Researcher: The target is a histidine kinase, possibly just one domain of it: MKISDVLRSKGGGVVTIKPDETVSGLLSLLAEHRIGACVVSIDGSTVDGIVSERDVVRHLHTSGTGILEAPVSQIMTSDVTTGSADDDIAALAGTMTEQRVRHVPIVDGEGRLTAIVSIGDVVKHRLSELQSEADQLRDYITH

The starting design is an antibody Fv: VH: QVQLVQSGAEVKKPGASVKVSCKAFGYTFTTYSMHWVRQAPGQGLEWVGWIFPLLGITNYAQKFQGRVTMTRDTSISTAYMELSRLRSDDTAVYYCARRLDGSAALAIWGQGTMVTVSS VL: DIQMTQSPSSVSASVGDRVTIACRASESIKYYLNWYQQRPGKAPQLLIYAASRLASGVPSRFSGSGSGTDFTLTINSLQPEDFATYYCQQTYGESLTFGGGTKLEIK

Predicted starting complex, target first:
């Protein structure tokens, strides 16, 4: 299964946030879209970083509530591992495990942001693949 | 239009408390932090603190820690700042201000509330 | 807290002059510096944010520059409405501190 298949079932569009937006503004955006992370992008096309609810919780713990008015760029991960729509889902799952990342931005051949894939997206579709294989094997055995 | 409308002037005695209100119009109140800034007569601007109305989380300048309490009522889009154990040097105009989209810069200001502390 | 030092504390100038106001932070604040204008008896108004970006509706005769610890507000070709007090503010630290202000007076 290719990442392009995952993106078709997930729907279109990617939510981004600008680097200078406040962390409180990030929380409002994550709540509005019911998502756990978003790509930090100056123009909606570049991948300048990635920031998650986990990042906010960690920085609230270490730096206190003052972080909520700090810019998102202060808490984001700047060294971002990206993927391609042509990547295999199992390969992306391997990358997420090796890099210990829960979200991977998807870029096109020119490096422009097209989507974001979560570990939940990967797990959901990998489980669907395994269930389909199990069902096919069960059907074969019973005939 | 986006605007912030504050409560009227107050005269208080030393040791009392004051509670200033700031009603927001024209935007989603819960999604923007609300700051409080004061200015003593003939003096500069002094940041007091902020509240994030969505979660009710606050951050106060160290100088006001223990004397200031910021609250909000999301049902009427109103922020409050209460300052206790007032002293004469708390005499100031108190402003509420909302941050800009994409920045912590203070783009929208209330008209100010004069608080006078005198014996 | 990050301390913000403005200089000069006041300046006298004529309509048409070019005026420069300085702001220095006690530690690096990158570009998280704002400038405000306050006319007598009025609430402050945002002029510049992120050191150099003009707020909506602000005339192009205003410009900001600097990064790190040293910042400058420049007003080219002063107009009568520019005679006011100017404040810098940092938003990098936990406390969002203002400079002491610079009063711009008509000569």
């Amino acid at each position: 299964m290719k990442i392009s298949d995952v993106l078709r079932s997930k729907g279109g569009g990617v939510v981004t946030i600008k680097p200078d937006e406040t962390v409180s503004g990030l929380l409002s955006l994550l709540a509005e879209h019911r998502i756990g992370a978003c790509v930090v992008s100056i123009d909606g096309s570049t991948v300048d970083g990635i920031v998650s609810e986990r990042d906010v919780v960690r920085h609230l713990h270490t730096s206190g509530t003052g972080i909520l008015e700090a810019p998102v760029s202060q808490i984001m991960t700047s060294d971002v591992t990206t993927g391609s729509a042509d990547d295999d889902i199992a390969a992306l799952a391997g990358t997420m495990t090796e890099q210990r990342v829960r979200h991977v931005p998807i870029v096109d051949g020119e490096g422009r942001l097209t989507a974001i894939v979560s570990i939940g997206d990967v797990v959901k579709h990998r489980l669907s693949e395994l269930q389909s294989e199990a069902d096919q094997l069960r059907d074969y055995i019973t005939h | 239009q986006v605007q912030l409308v504050q409560s009227g002037a107050e005269v208080k005695k030393p040791g009392a408390s004051v509670k200033v209100s700031c009603k927001a119009f024209g935007y989603t109140f819960t999604t923007y932090s609300m700051h409080w800034v004061r200015q003593a007569p003939g003096q500069g601007l002094e940041w007091v603190g902020w509240i994030f109305p969505l979660l009710g989380i606050t951050n106060y300048a160290q100088k006001f820690q223990g004397r200031v309490t910021m609250t909000r009522d999301t049902s009427i889009s109103t922020a409050y700042m209460e300052l206790s154990r007032l002293r004469s040097d708390d005499t100031a105009v108190y402003y509420c201000a909302r941050r800009l989209d994409g920045s912590a810069a203070l783009a929208i200001w209330g008209q100010g509330t004069m608080v006078t502390v005198s014996s | 807290d990050i301390q913000m030092t403005q200089s000069p504390s006041s300046v006298s100038a004529s309509v048409g002059d070019r005026v420069t106001i300085a702001c220095r932070a006690s530690e690096s604040i990158k570009y998280y510096l704002n400038w405000y204008q306050q006319r007598p008896g009025k609430a402050p108004q945002l002029l510049i944010y992120a050191a150099s970006r003009l707020a909506s509706g602000v005339p192009s005769r205003f410009s900001g520059s600097g990064s790190g610890t040293d910042f400058t507000l420049t007003i080219n070709s002063l107009q009568p409405e520019d005679f006011a007090t100017y404040y810098c503010q940092q938003t990098y630290g936990e406390s969002l501190t203002f400079g002491g202000g610079t009063k711009l007076e008509i000569k």

How does it sit?

Modeller: Structures and binding changes here are all computed predictions, not measurements. HC and LC mark the binder's heavy and light chains, numbered sequentially rather than by an antibody scheme.

HC S33 and H35 hydrogen-bond to target E69, with HC W50 packed alongside. HC R99 forms a salt bridge with target E21, whose backbone pairs with HC G102. LC Y31 and Y32 hydrogen-bond to target D20. This design is our first reference.

Researcher: What does HC S33R+I57Q do?

Modeller: It gives a large predicted loss. In the reference, HC S33 bonds to target E69 and HC I57 rests against target T65 and L68. The mutant cannot be placed reliably. Arginine could complement glutamate but may be too bulky here, though either mutation could be responsible.

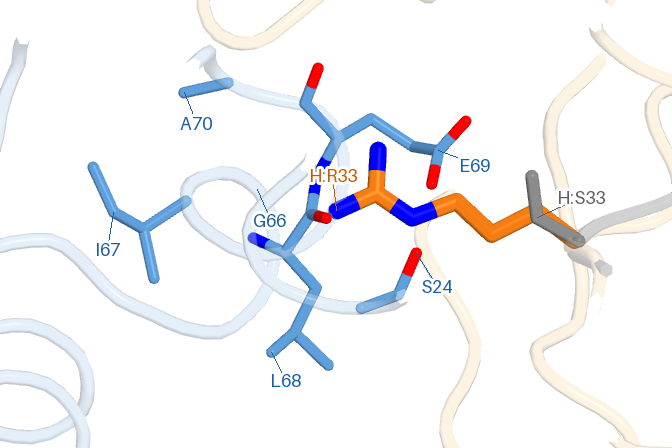
HC S33R is overlaid on the reference pose near target S24, L68 and E69, with the old side chain gray, the new one orange and target residues blue. Here and below, any dashes link polar atoms that lie close in one sampled model; the description keeps to bonds found in a majority of the models.

Researcher: And HC F52L+I57G, in CDR-H2?

Modeller: That ranks far lower, with no dependable pose. Both side chains shrink, plausibly giving up the packing of HC F52 on target S24 and HC I57 on target T65 and L68.

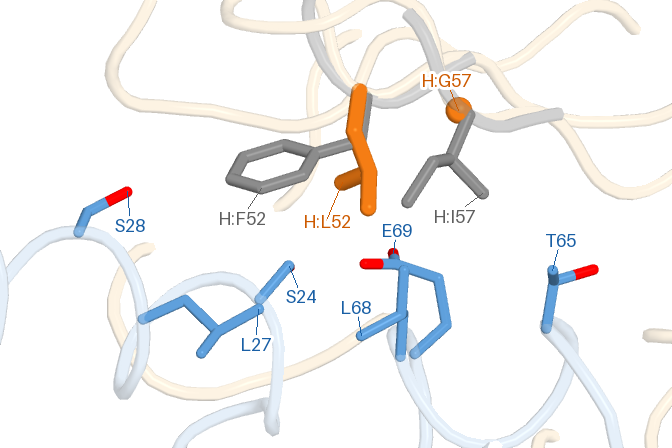
HC F52L+I57G is overlaid on the reference pose beside target S24, T65 and L68.

Researcher: What about HC F52Y + LC Y31W?

Modeller: Predicted affinity is much lower. The ring against target S24 gains a hydroxyl, while LC Y31, which bonds to target D20, gives way to a larger ring without one. The mutant's placement is uncertain, leaving the cause unresolved.

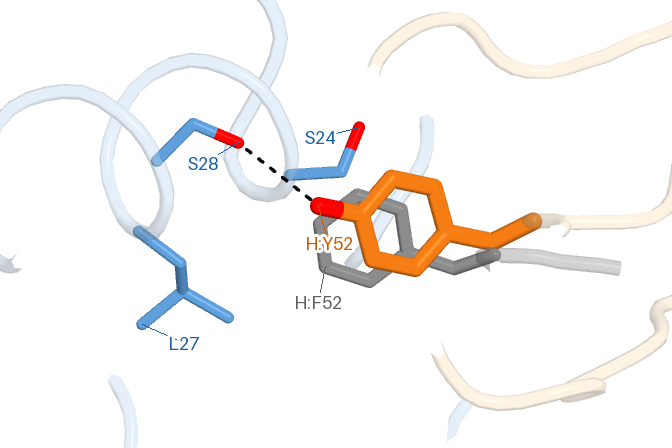
HC F52Y is shown with target S24, L27 and S28.

Researcher: How does LC L96R, in CDR-L3, fare?

Modeller: It is predicted to bind better and becomes the reference. Leucine makes no consistent contact, whereas arginine lies against target E69 and hydrogen-bonds to its backbone. Its reach probably helps, and positive charge may suit this acidic spot.

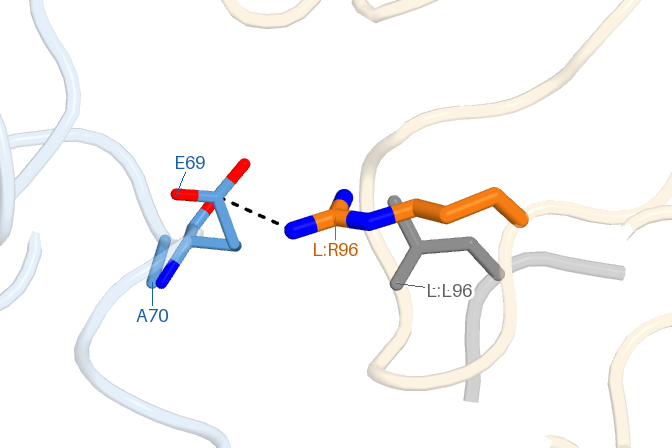
LC L96R is shown with target E69 and A70.

Researcher: What happens with HC T31H+P53A?

Modeller: There is a predicted gain, and both carry forward. HC H31, in CDR-H1, keeps threonine's backbone hydrogen bond and packing with target S28, and also reaches target E32. HC position 53 has no persistent contact either way. The added packing may explain the gain, but removing proline could also affect CDR-H2's shape.

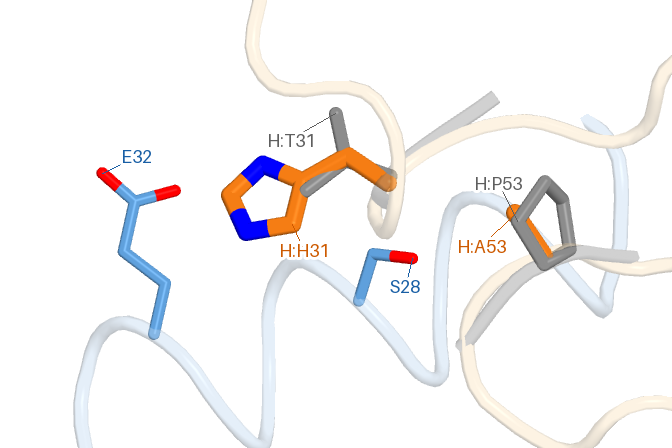
HC T31H+P53A appears with target S28 and E32.

Researcher: And HC S33A alone?

Modeller: It is a poorer predicted binder. Alanine still touches target E69 but lacks the hydroxyl that bonds to it, suggesting that this hydrogen bond matters.

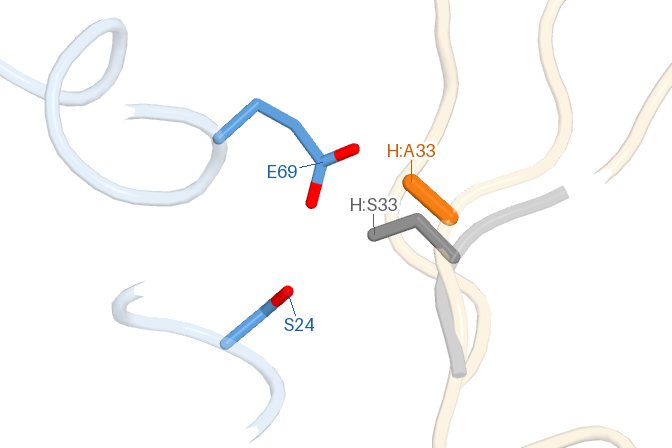
HC S33A is shown beside target S24 and E69.

Researcher: What about HC H31T+S33A?

Modeller: The predicted loss is large, and no reliable pose emerges. This removes both the hydroxyl that bonds to target E69 and the ring that reaches target E32. Since it fares worse than HC S33A alone, histidine seems useful in this setting.

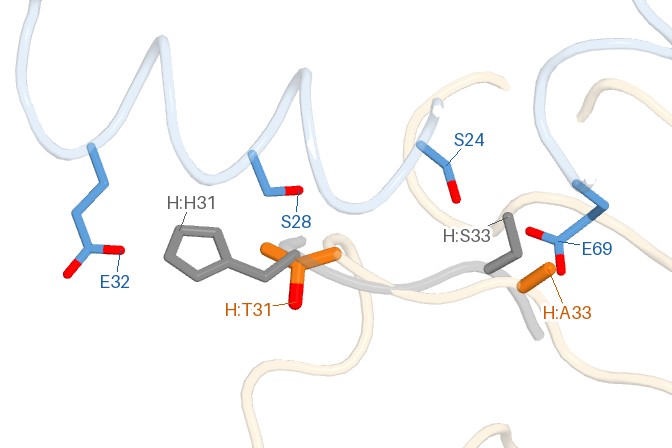
HC H31T+S33A appears with target S28, E32 and E69.

Researcher: How does HC R99V + LC Y31H compare?

Modeller: It ranks far lower, with its placement unresolved. Valine cannot reproduce HC R99's salt bridge to target E21 or its hydrogen bond to target T22. Histidine may also miss the bond LC Y31 makes to target D20, so the effects cannot be separated.

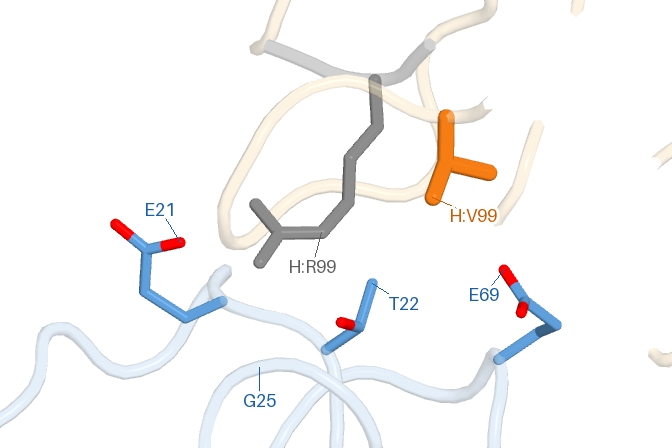
HC R99V is shown with target E21 and T22.

Researcher: What does LC T91L do in CDR-L3?

Modeller: Predicted affinity is higher, making this the reference. Threonine has no stable contact, while leucine packs against target P71 and bonds through its backbone to target Q74. A hydrophobic side chain plausibly suits the proline ring.

Contacts shift elsewhere too. HC G102 gains backbone pairing with target E21, HC S103 bonds to target D20, HC W50 trades target L68 for G66, and HC H31 leaves target S28. The gain may reflect this wider adjustment.

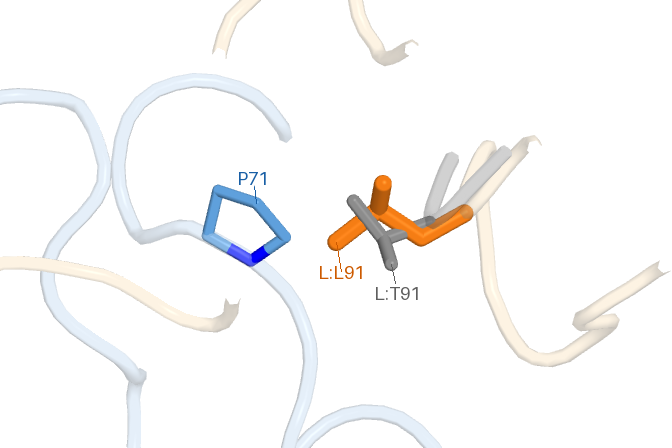
LC T91L is shown by target P71, with the earlier binder overlaid on the mutant's pose.

Researcher: And HC H31D?

Modeller: Predicted binding is essentially unchanged, so the reference stays. Histidine now has no consistent contact and aspartate only grazes target S28, which may explain the tolerance.

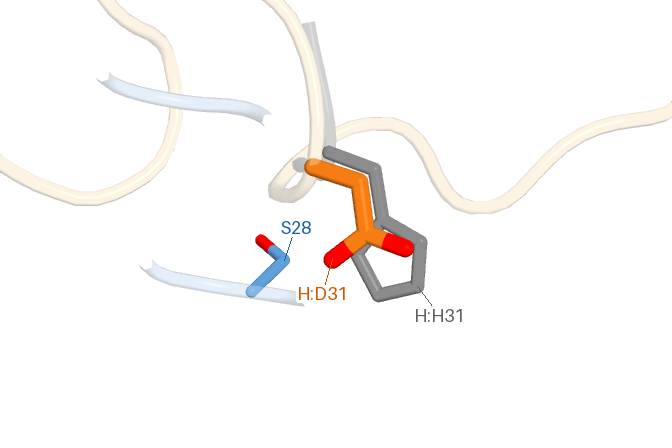
HC H31D is shown near target S28.

Researcher: What about HC G102R, in CDR-H3?

Modeller: It is predicted to bind far worse, and its pose is uncertain. Glycine bonds through its backbone to target E21. A long side chain may crowd that close approach or alter the loop's shape.

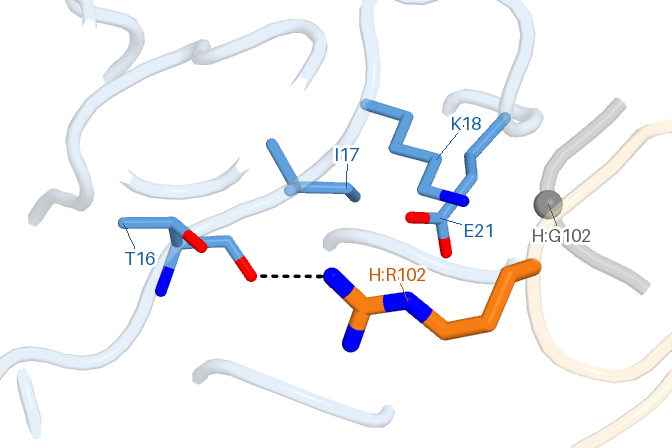
HC G102R appears with target T16, I17, K18 and E21.

Researcher: How does HC S103Y + LC E94S fare?

Modeller: It ranks lower. Tyrosine lies against target K18 and D20 but loses serine's hydrogen bond to D20, and neighbouring HC A104 loses a backbone bond to that residue too. LC position 94 touches target G66 either way. The lost bonds are a plausible cause, though neither mutation is isolated.

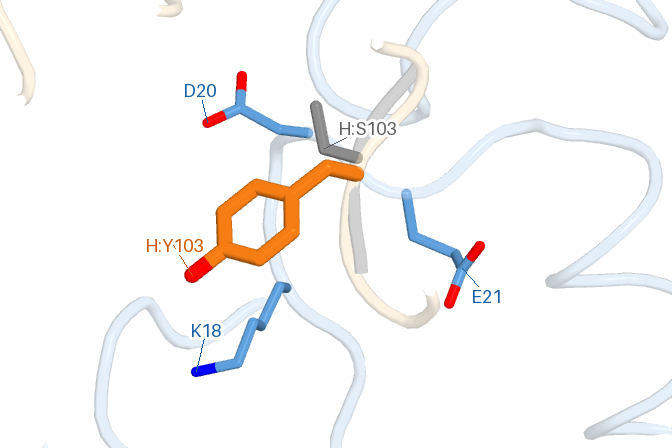
HC S103Y is shown with target K18, D20 and E21.

Researcher: And HC A104R + LC G93D?

Modeller: That gives a predicted loss. Arginine keeps alanine's contacts with target D20 and P71, adding a salt bridge to D20 and packing against target T22 and A70. However, LC D93 loses glycine's backbone bond to target Q74.

HC H31 regains target S28, but HC G102 loses its backbone pairing with target E21, HC S103 its packing on target D20, and LC Y31 its bond to target S73. These disruptions apparently outweigh the new salt bridge.

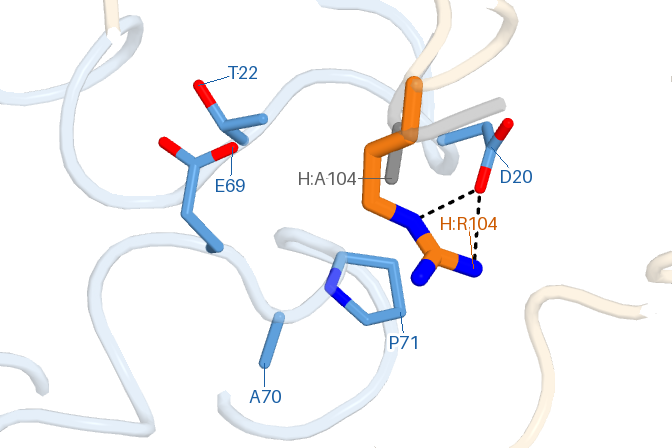
HC A104R appears with target D20, T22, A70 and P71.

Researcher: What happens with HC S33G+S103V?

Modeller: Predicted affinity is far lower. Glycine loses hold of target E69, and valine merely brushes target D20 and E21, so neither serine's hydrogen bond survives. HC A104 also loses a bond to target D20, and LC R53 leaves target I42. Added packing on target S28 and L68 seems not to compensate.

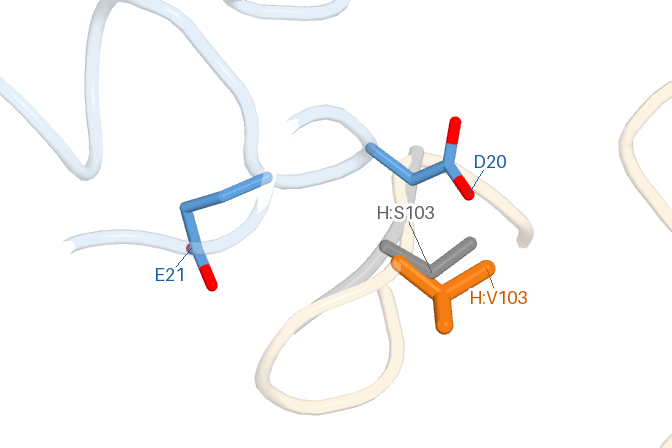
HC S103V is shown beside target D20 and E21.

Researcher: What about LC Y49V+R53P?

Modeller: It is a poorer predicted binder. Framework residue LC Y49 rests against target D20, which valine scarcely reaches. In CDR-L2, proline loses arginine's contact with target I42. Both replacements may simply be too short.

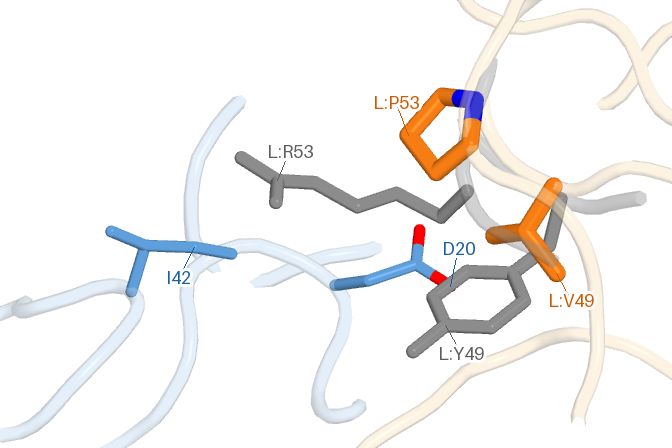
LC Y49V+R53P appears with target D20 and I42.

Researcher: And HC S103G alone?

Modeller: It is predicted to bind worse. Serine's hydrogen bond and packing with target D20 give way to glancing contacts with target D20, E21 and T22. Tyrosine and valine also lose that bond, suggesting that a small hydroxyl side chain fits best.

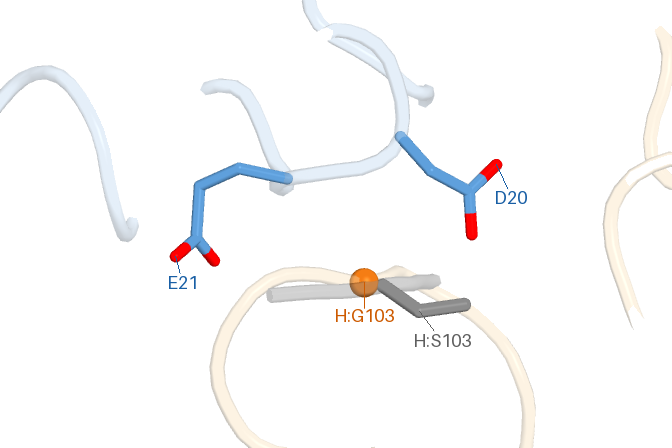
HC S103G is shown near target D20 and E21.

Researcher: How does HC F52N + LC E94Q compare?

Modeller: It ranks higher and becomes the reference. Asparagine replaces ring packing on target S24 with a hydrogen bond. Glutamine stays against target G66 and bonds to the backbone of target S63, its amide offering a donor that glutamate lacks. LC G93 loses its bond to target Q74. Either new hydrogen bond could contribute to the gain.

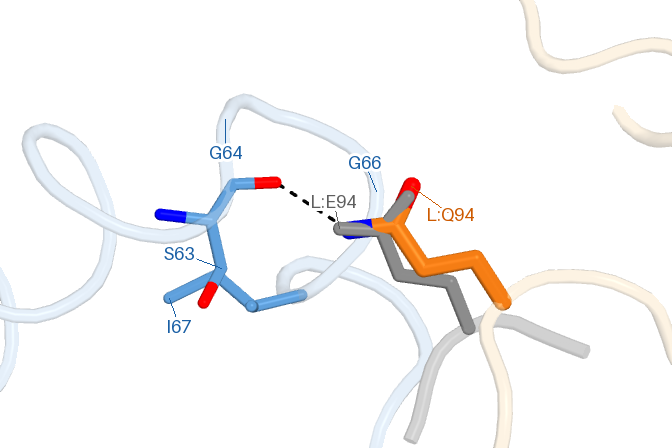
LC E94Q appears with target S63, G64 and G66.

Researcher: Which design ranks highest overall?

Modeller: The one carrying HC T31H+F52N+P53A and LC T91L+E94Q+L96R. It has a confidently modelled interface and is predicted to bind far better than the start: VH: QVQLVQSGAEVKKPGASVKVSCKAFGYTFTHYSMHWVRQAPGQGLEWVGWINALLGITNYAQKFQGRVTMTRDTSISTAYMELSRLRSDDTAVYYCARRLDGSAALAIWGQGTMVTVSS VL: DIQMTQSPSSVSASVGDRVTIACRASESIKYYLNWYQQRPGKAPQLLIYAASRLASGVPSRFSGSGSGTDFTLTINSLQPEDFATYYCQQLYGQSRTFGGGTKLEIK

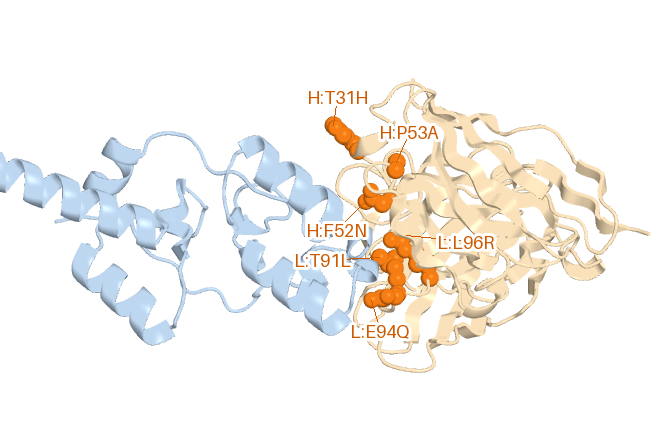
The whole complex shows the target in pale blue and the binder in pale orange, with side chains that differ from the start as orange spheres.

Researcher: What does this target want from a binder?

Modeller: The predictions favor hydrogen-bond donors and well-placed positive charge around its acidic residues. Target E69 takes HC S33, HC H35 and LC R96, with aromatic HC W50 alongside. Target D20, E21 and T22 take HC R99 and the small CDR-H3 residues G102, S103 and A104, whose backbone supplies much of the bonding.

They also favor hydrophobic LC L91 on target P71, with LC Y31 and Y32 bonding to target S73, and long side chains at LC Y49 and R53. The amides HC N52 and LC Q94 are supported as a pair, while HC position 31 tolerates aspartate once it loses contact.

They argue against removing the serine hydroxyls at HC 33 and 103, or adding bulk at HC 102. Paired mutants also counsel against replacing HC I57 or R99. Nearby acidic residues are not reason enough to add arginine: it is favored where it adds a contact while leaving the existing hydrogen bonds intact.